The target was a chemoreceptor zinc-binding domain-containing protein from Cytophagales.

Target sequence: MSNELKQDFETATVKHLLFKSKLRSFLHGSNTDEAPIRDPEVCLLGQWIRNHGLPVYGQLRETQQLDRQHRLVHQVASRLMDLKLAGRSEEALAGFAEIEAVSEKIVLLLQTMQQKLRNGA

Starting nanobody, numbered sequentially along the chain: QVQLVESGGGLVQAGGSLRLSCVVSGSISSNNIIGWYRQAPGKQRELVAAITSSGATLYVDSVKGRFTISKDNAKKTVYLQMNSLKPEDTADYFCNLMTLDNIGKGVWGQGTQVTVSS

A model of the two together, with the target as the first chain:
């Protein structure tokens, strides 16, 4: 039980780190596919939430909050990408602070879910 | 109290190989993620590969099939095997520890320089 649960939440966290890395690279001018950054349904963490998180862990309030924060981080990301494409790169890079704030909430929610499930929530 | 020390960087010809090591000292949570990041001159630090405490791995697209992340728990060391190196892999390489018990408290190493010449 705890090994599988631990693996689930570690993997979900790494998928989120990948999202942040792709967004940062795009904002700095790298040629990166936009879809995984803009579309929560293409994002690896988004796929995990839809196909595994909600069906398996949806009894937790934190799972619903995770879904909401994940959608929010993609909305923010899409806005920053639009700024970058419009030539407003300094403004886009400055907005990454909001990505970091929402991302911290996402990681906290994953951690809280794991802790509650370990304790029989 | 937790320290990470990278080594294994150097100058290598395109097509060559290097193995980077990240030695972790101190006590770490059993629920962690160690990642290799790189920073090319004038660019932001970017993720390259990550390995979880349970052994799951992830790679960015630009290094899939060429780089392998692995660990040796007995030596408290995480490796990045870099094969088929390209000039665009030139960067300072850093390891990072993220513990899932203490959000926002990542630990970075000092970095090791990799230069790939054509």

All structures and binding outcomes described here were computed predictions, not measurements.

## Step 1: L58A and D101F

The first step combined two binder changes, L58A in CDR2 and D101F in CDR3. L58 had rested against target V14 and L18, while D101 only grazed target Q111.

The pair was expected to enhance affinity and became the baseline. A58 kept both hydrophobic partners, suggesting that a methyl group sufficed there. F101 found no stable partner, and a few contacts elsewhere disappeared, so the contacts did not explain the gain.

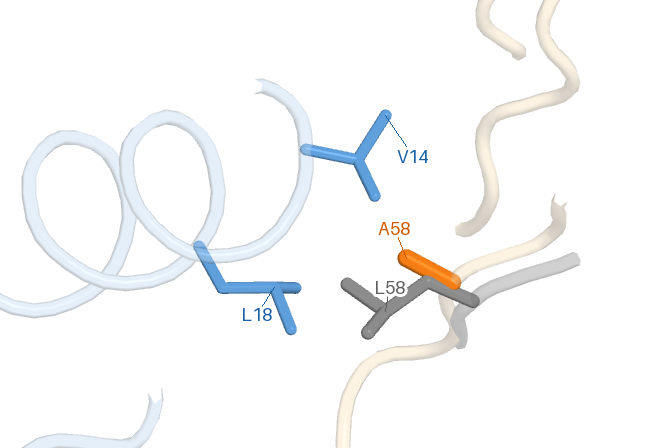
L58A beside target V14 and L18, with the old side chain in gray, the new one in orange and target residues in blue. The close-ups each come from a single predicted structure, whose polar contacts are dashed; the discussion ignores those that don't recur across predictions.

## Step 2: L100I and F101I

L100I and F101I placed adjacent isoleucines in the binder's CDR3. In the baseline, L100 lay against target Q111, and F101 had no persistent contact.

This variant was expected to be a weaker binder and was dropped. I100 met target V107 instead, while I101 merely brushed E104, V107 and Q111. Branching close to the backbone may have suited this loop poorly, though neither change was tested alone.

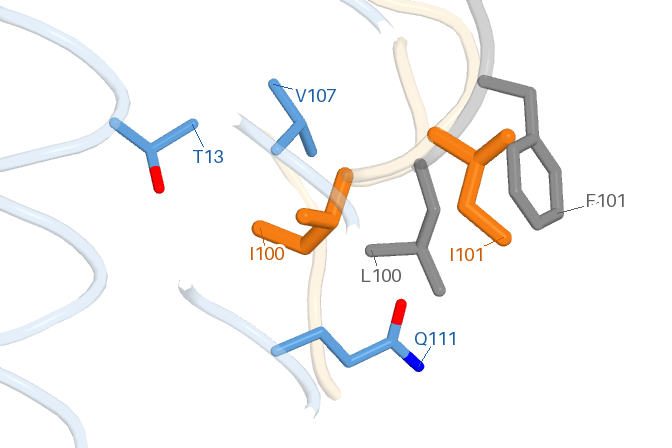
L100I and F101I with target T13, V107 and Q111.

## Step 3: I103L

The single change I103L altered a CDR3 residue that had made only glancing contact with target T13, L17, K20, E100 and V107.

A stronger binder was expected, and the change was carried forward. L103 settled against target T13 and L17, and binder F101 gained contact with target V107. Because the two isomers are similarly hydrophobic, the benefit probably came from shape, with leucine's more distant branch fitting the helical surface better.

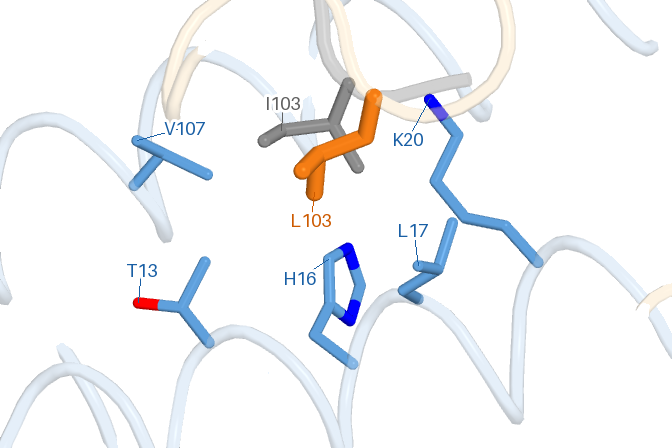
I103L among target T13, H16, L17, K20 and V107.

## Step 4: I33V and S54F

I33V in CDR1 was paired with S54F in CDR2. Binder I33 had touched target V14, while S54 lay against target Q7 and hydrogen-bonded to E10 through both backbone and side chain.

Together they were expected to reduce affinity greatly, and the baseline stood. V33 still touched V14. F54 spread over target N3, K6 and Q7 but lost both bonds to E10, and binder S53 lost its bond to K6. A bulky ring was probably a poor replacement for a hydroxyl beside a carboxylate, although I33V may have contributed.

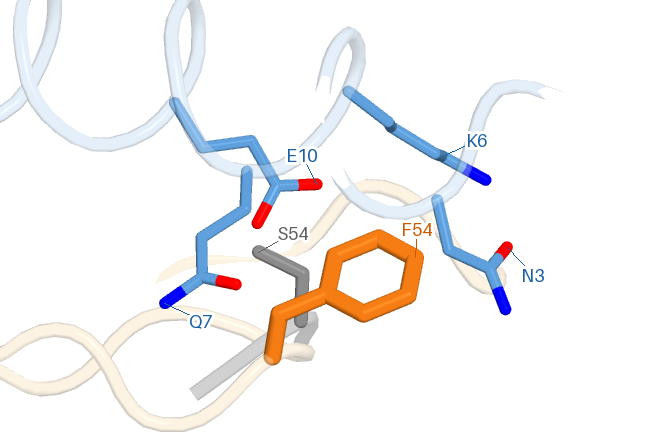
S54F with target N3, K6, Q7 and E10.

## Step 5: S54G and A56S

In CDR2, S54G removed the side chain bonded to target E10, and A56S added a hydroxyl to a residue resting on target T11.

The resulting design was expected to be a much weaker binder and was discarded. G54 made backbone hydrogen bonds to target Q7 and E10, and S56 bonded to T11, but the side-chain bond to E10 was gone. Binder N31 and F101 also lost their interactions with target K6 and V107, respectively. The missing hydroxyl or glycine's flexibility could have been responsible, but neither could be separated from A56S.

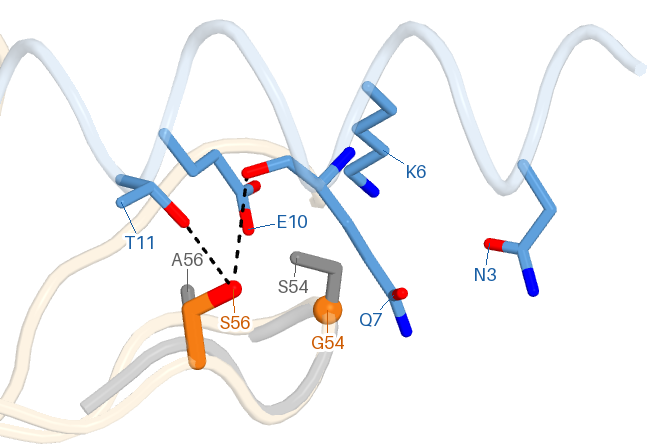
S54G and A56S with target N3, K6, Q7, E10 and T11.

## Step 6: A56V and G104R

A56V enlarged the binder alanine lying on target T11, while G104R replaced a CDR3 glycine that scarcely reached target L17.

These changes were expected to enhance affinity, and both entered the baseline. V56 contacted target Q7, E10 and T11, and binder R104 lay against target E100 and formed a salt bridge with target E104. Other contacts were both gained and lost. Fuller packing and a positive charge facing an acidic patch were each plausible benefits, but their shares remained unknown.

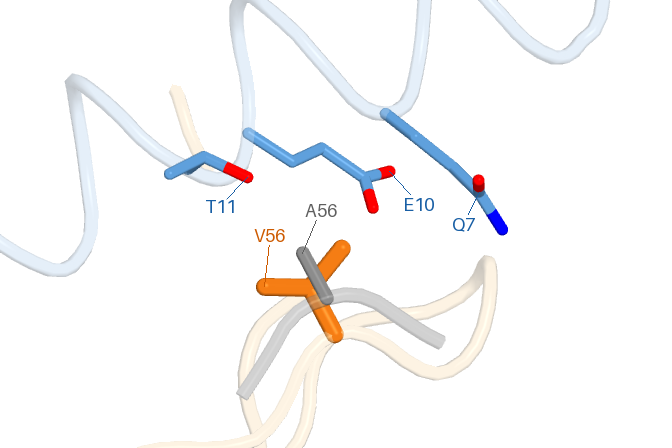
A56V against target Q7, E10 and T11.

## Step 7: V56Y

V56Y introduced an aromatic ring where the binder's valine had touched target Q7, E10 and T11.

Tyrosine was expected to reduce affinity, so valine stayed. Y56 contacted target T11 and V14, and the binder shifted its pose. CDR1 gained some interactions, but binder T52 lost its hydrogen bond to target E10, and framework Q44 no longer rested on target H28. The ring was probably too large to be accommodated in the original arrangement.

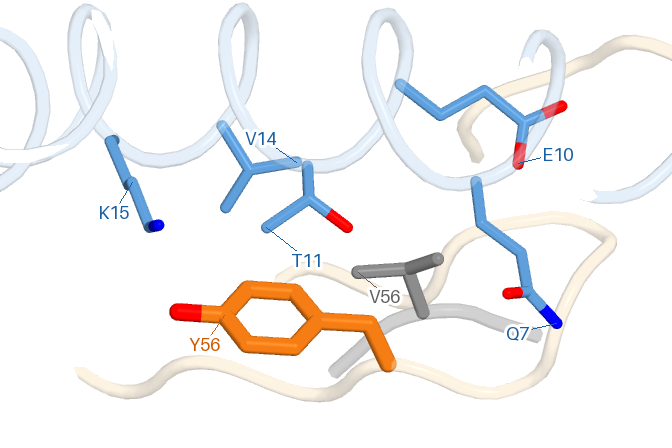
V56Y with target Q7, E10, T11, V14 and K15.

## Step 8: T52K and S54L

T52K and S54L replaced two CDR2 residues whose hydroxyls bonded to target E10. Binder S54 also contacted target K6 and Q7.

A far weaker binder was expected, and neither change was kept. K52 touched target E10 and T13 without forming a salt bridge, while L54 touched K6, Q7 and E10 and retained a backbone bond to E10. Binder S30 and N31 lost their bonds to K6. Apparently, a nearby opposite charge could not substitute for well-placed short hydrogen-bond donors.

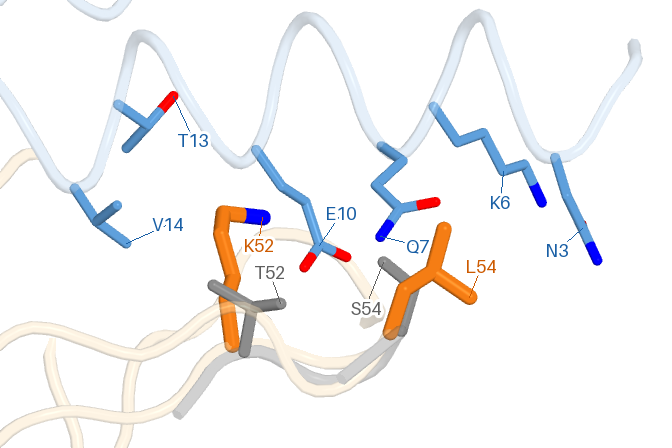
T52K and S54L with target N3, K6, Q7, E10, T13 and V14.

## Step 9: I34M and K105S

I34M in CDR1 and K105S in CDR3 altered two binder residues without lasting target contacts.

Expected affinity was essentially unchanged, and the baseline was retained. Neither new side chain engaged the target, which probably accounted for the neutral result, although binder M98 lost contact with target L17.

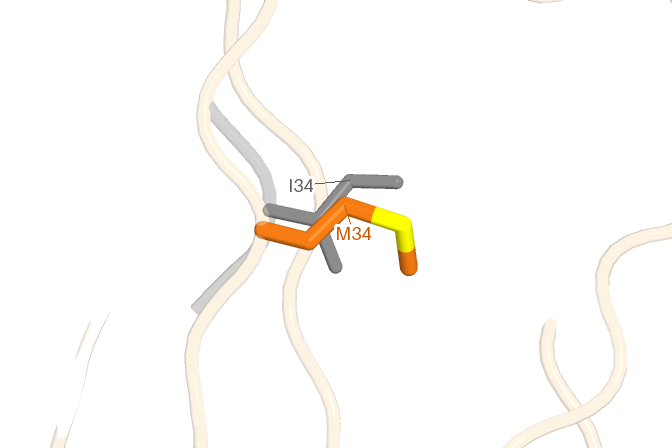
I34M, with no target residue near enough to be drawn.

## Step 10: L100F

L100F enlarged a CDR3 leucine that now rested against target E10 and T13.

The change was expected to reduce affinity and was set aside. F100 contacted target T13 and Q111, while binder L103 lost its packing against target T13 and L17. The ring may have disturbed its neighbor's fit. Taken with the isoleucine variant, this suggested that shape mattered at position 100 as well as hydrophobicity.

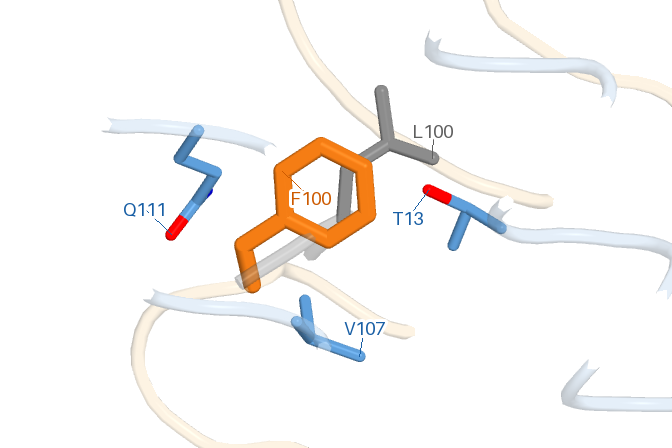
L100F with target T13, V107 and Q111, the old binder overlaid on the new pose.

## Step 11: K105S

K105S was tried alone, removing a binder lysine that had no stable partner on the target.

The variant was expected to be about as strong a binder as the baseline and was not adopted. S105 likewise made no lasting contact, suggesting that the charge here contributed little to the interface.

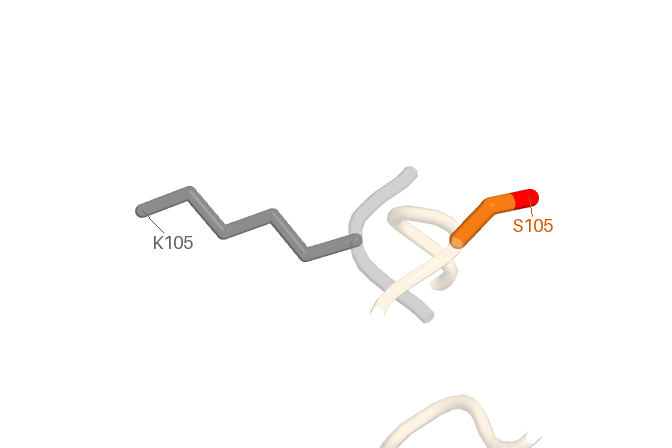
K105S, with no target residue close enough to show.

## Step 12: T52H

T52H put an imidazole ring in place of the binder threonine that both touched and hydrogen-bonded to target E10.

This change was expected to reduce affinity sharply, and T52 was retained. No reliable pose emerged, so new contacts could not be assigned. As with lysine, a larger side chain may have been unable to reproduce threonine's close fit against E10.

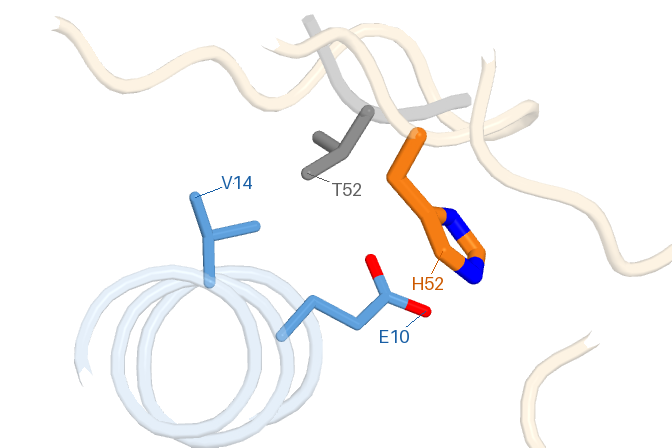
T52H with target E10 and V14.

## Step 13: S30D and T99N

S30D in CDR1 accompanied T99N in CDR3. Binder S30 had bonded to target K6 through its backbone, whereas T99 had no regular contact.

Little difference in affinity was expected, and the baseline remained. D30 preserved the backbone bond, which presumably depended little on the side chain, and N99 stayed unengaged. Target K6 gained a hydrogen bond with binder S53 and lost one with binder N31.

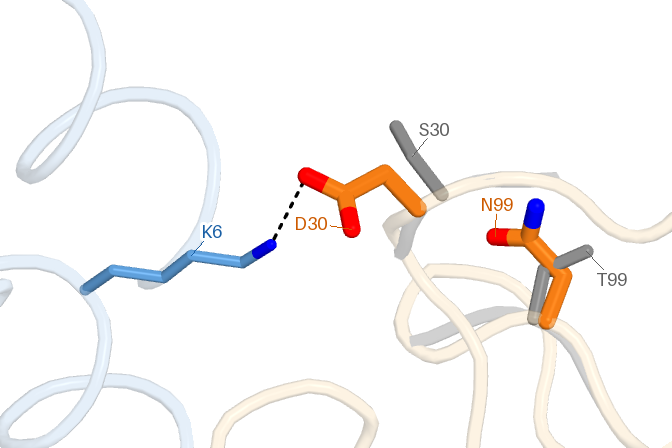
S30D and T99N, shown with target K6.

## Step 14: S54T and L103F

S54T added a methyl group to the binder serine contacting target K6, Q7 and E10. L103F enlarged the leucine lying across target T13, L17 and V107.

The combination was expected to be a weaker binder and was not kept. T54 preserved backbone and side-chain bonds to E10 but lost the backbone bond to Q7. F103 contacted target V107 and Q111, leaving T13 and L17, while binder V56 and A58 lost contact with target T11 and V14, respectively. Added bulk at either site could have disrupted the fit.

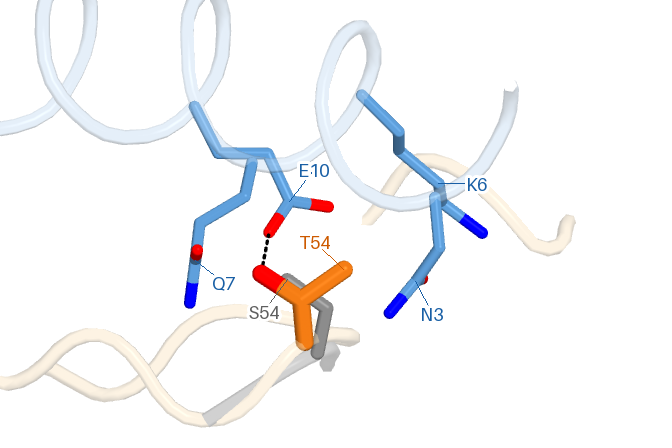
S54T beside target N3, K6, Q7 and E10.

## Step 15: S53T

S53T modified another CDR2 serine that hydrogen-bonded to target E10.

The change was expected to leave affinity about the same and was not carried forward. T53 only skimmed target K6 and E10. The bond from position 53 therefore appeared dispensable, perhaps because binder T52 and S54 still engaged the carboxylate.

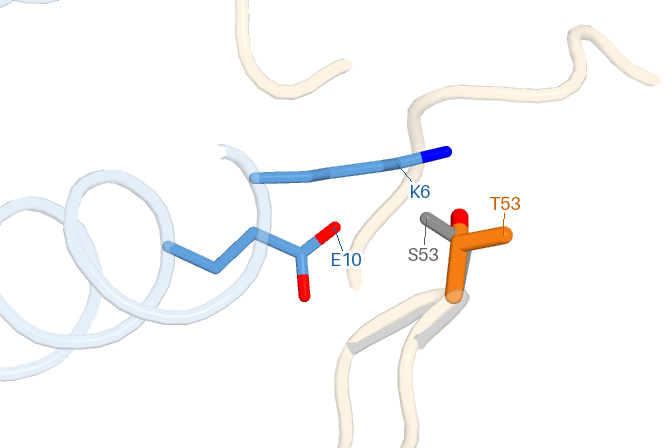
S53T near target K6 and E10.

## Step 16: S54Q and L103I

S54Q lengthened the binder side chain bonded to target E10, and L103I restored the original isoleucine where leucine touched target T13, L17 and V107.

A large reduction in affinity was expected, and both changes were rejected. Q54 reached target N3, K6 and Q7 but held E10 only through its backbone. I103 contacted target V107, L108 and Q111, and binder V56 and A58 again lost contacts. Undoing I103L probably cost something, but the result also fitted a pattern: every position 54 variant lacking the hydroxyl fared much worse, though always alongside a second change.

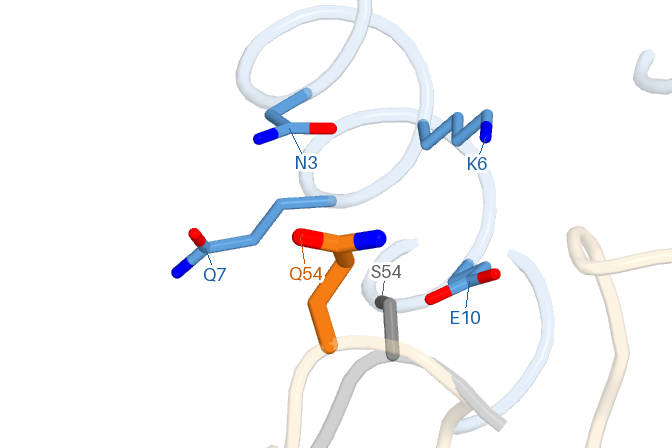
S54Q with target N3, K6, Q7 and E10.

## The final design and the target's preferences

The best design was the baseline from step 6, carrying A56V, L58A, D101F, I103L and G104R. It was expected to be a much stronger binder than the starting nanobody, and its interface was predicted with confidence.

Final sequence: QVQLVESGGGLVQAGGSLRLSCVVSGSISSNNIIGWYRQAPGKQRELVAAITSSGVTAYVDSVKGRFTISKDNAKKTVYLQMNSLKPEDTADYFCNLMTLFNLRKGVWGQGTQVTVSS

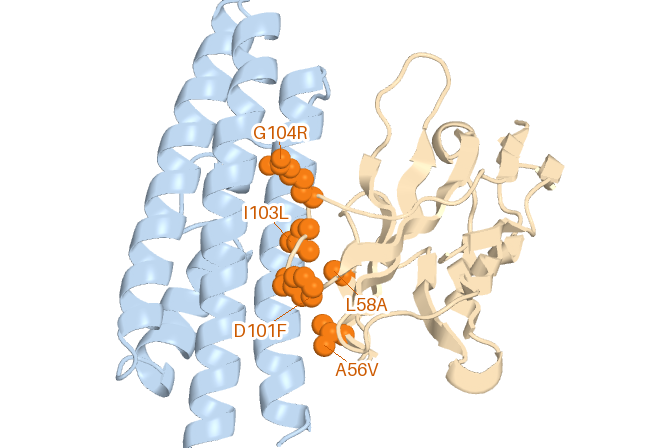
The whole final complex, with the target in pale blue, the binder in pale orange and side chains differing from the start as orange spheres.

Above all, the predictions favored small hydroxyl-bearing residues around target E10, namely threonine at binder position 52 and serine at 54. Nearby, they favored compact nonpolar residues, with V56 against target Q7, E10 and T11, and A58 against target V14 and L18. In CDR3, they preferred leucine at 100 and 103, the latter spanning target T13, L17 and V107, and arginine at 104 facing target E100 and E104. Of the retained changes, only I103L was isolated; the others, including the F101 that finally rested on target Q111, were supported as pairs.

The predictions disfavored designs with larger residues at binder positions 52 or 54, no hydroxyl at 54, or aromatic rings at 56, 100 or 103, although the evidence against changes at 54 and the ring at 103 came from paired changes. The substitutions tried at 30, 34, 53, 99 and 105 made little difference. Overall, the predictions favored preserving the hydrogen bonds from binder T52 and S54 to target E10 and fitting the helical surface closely without crowding it.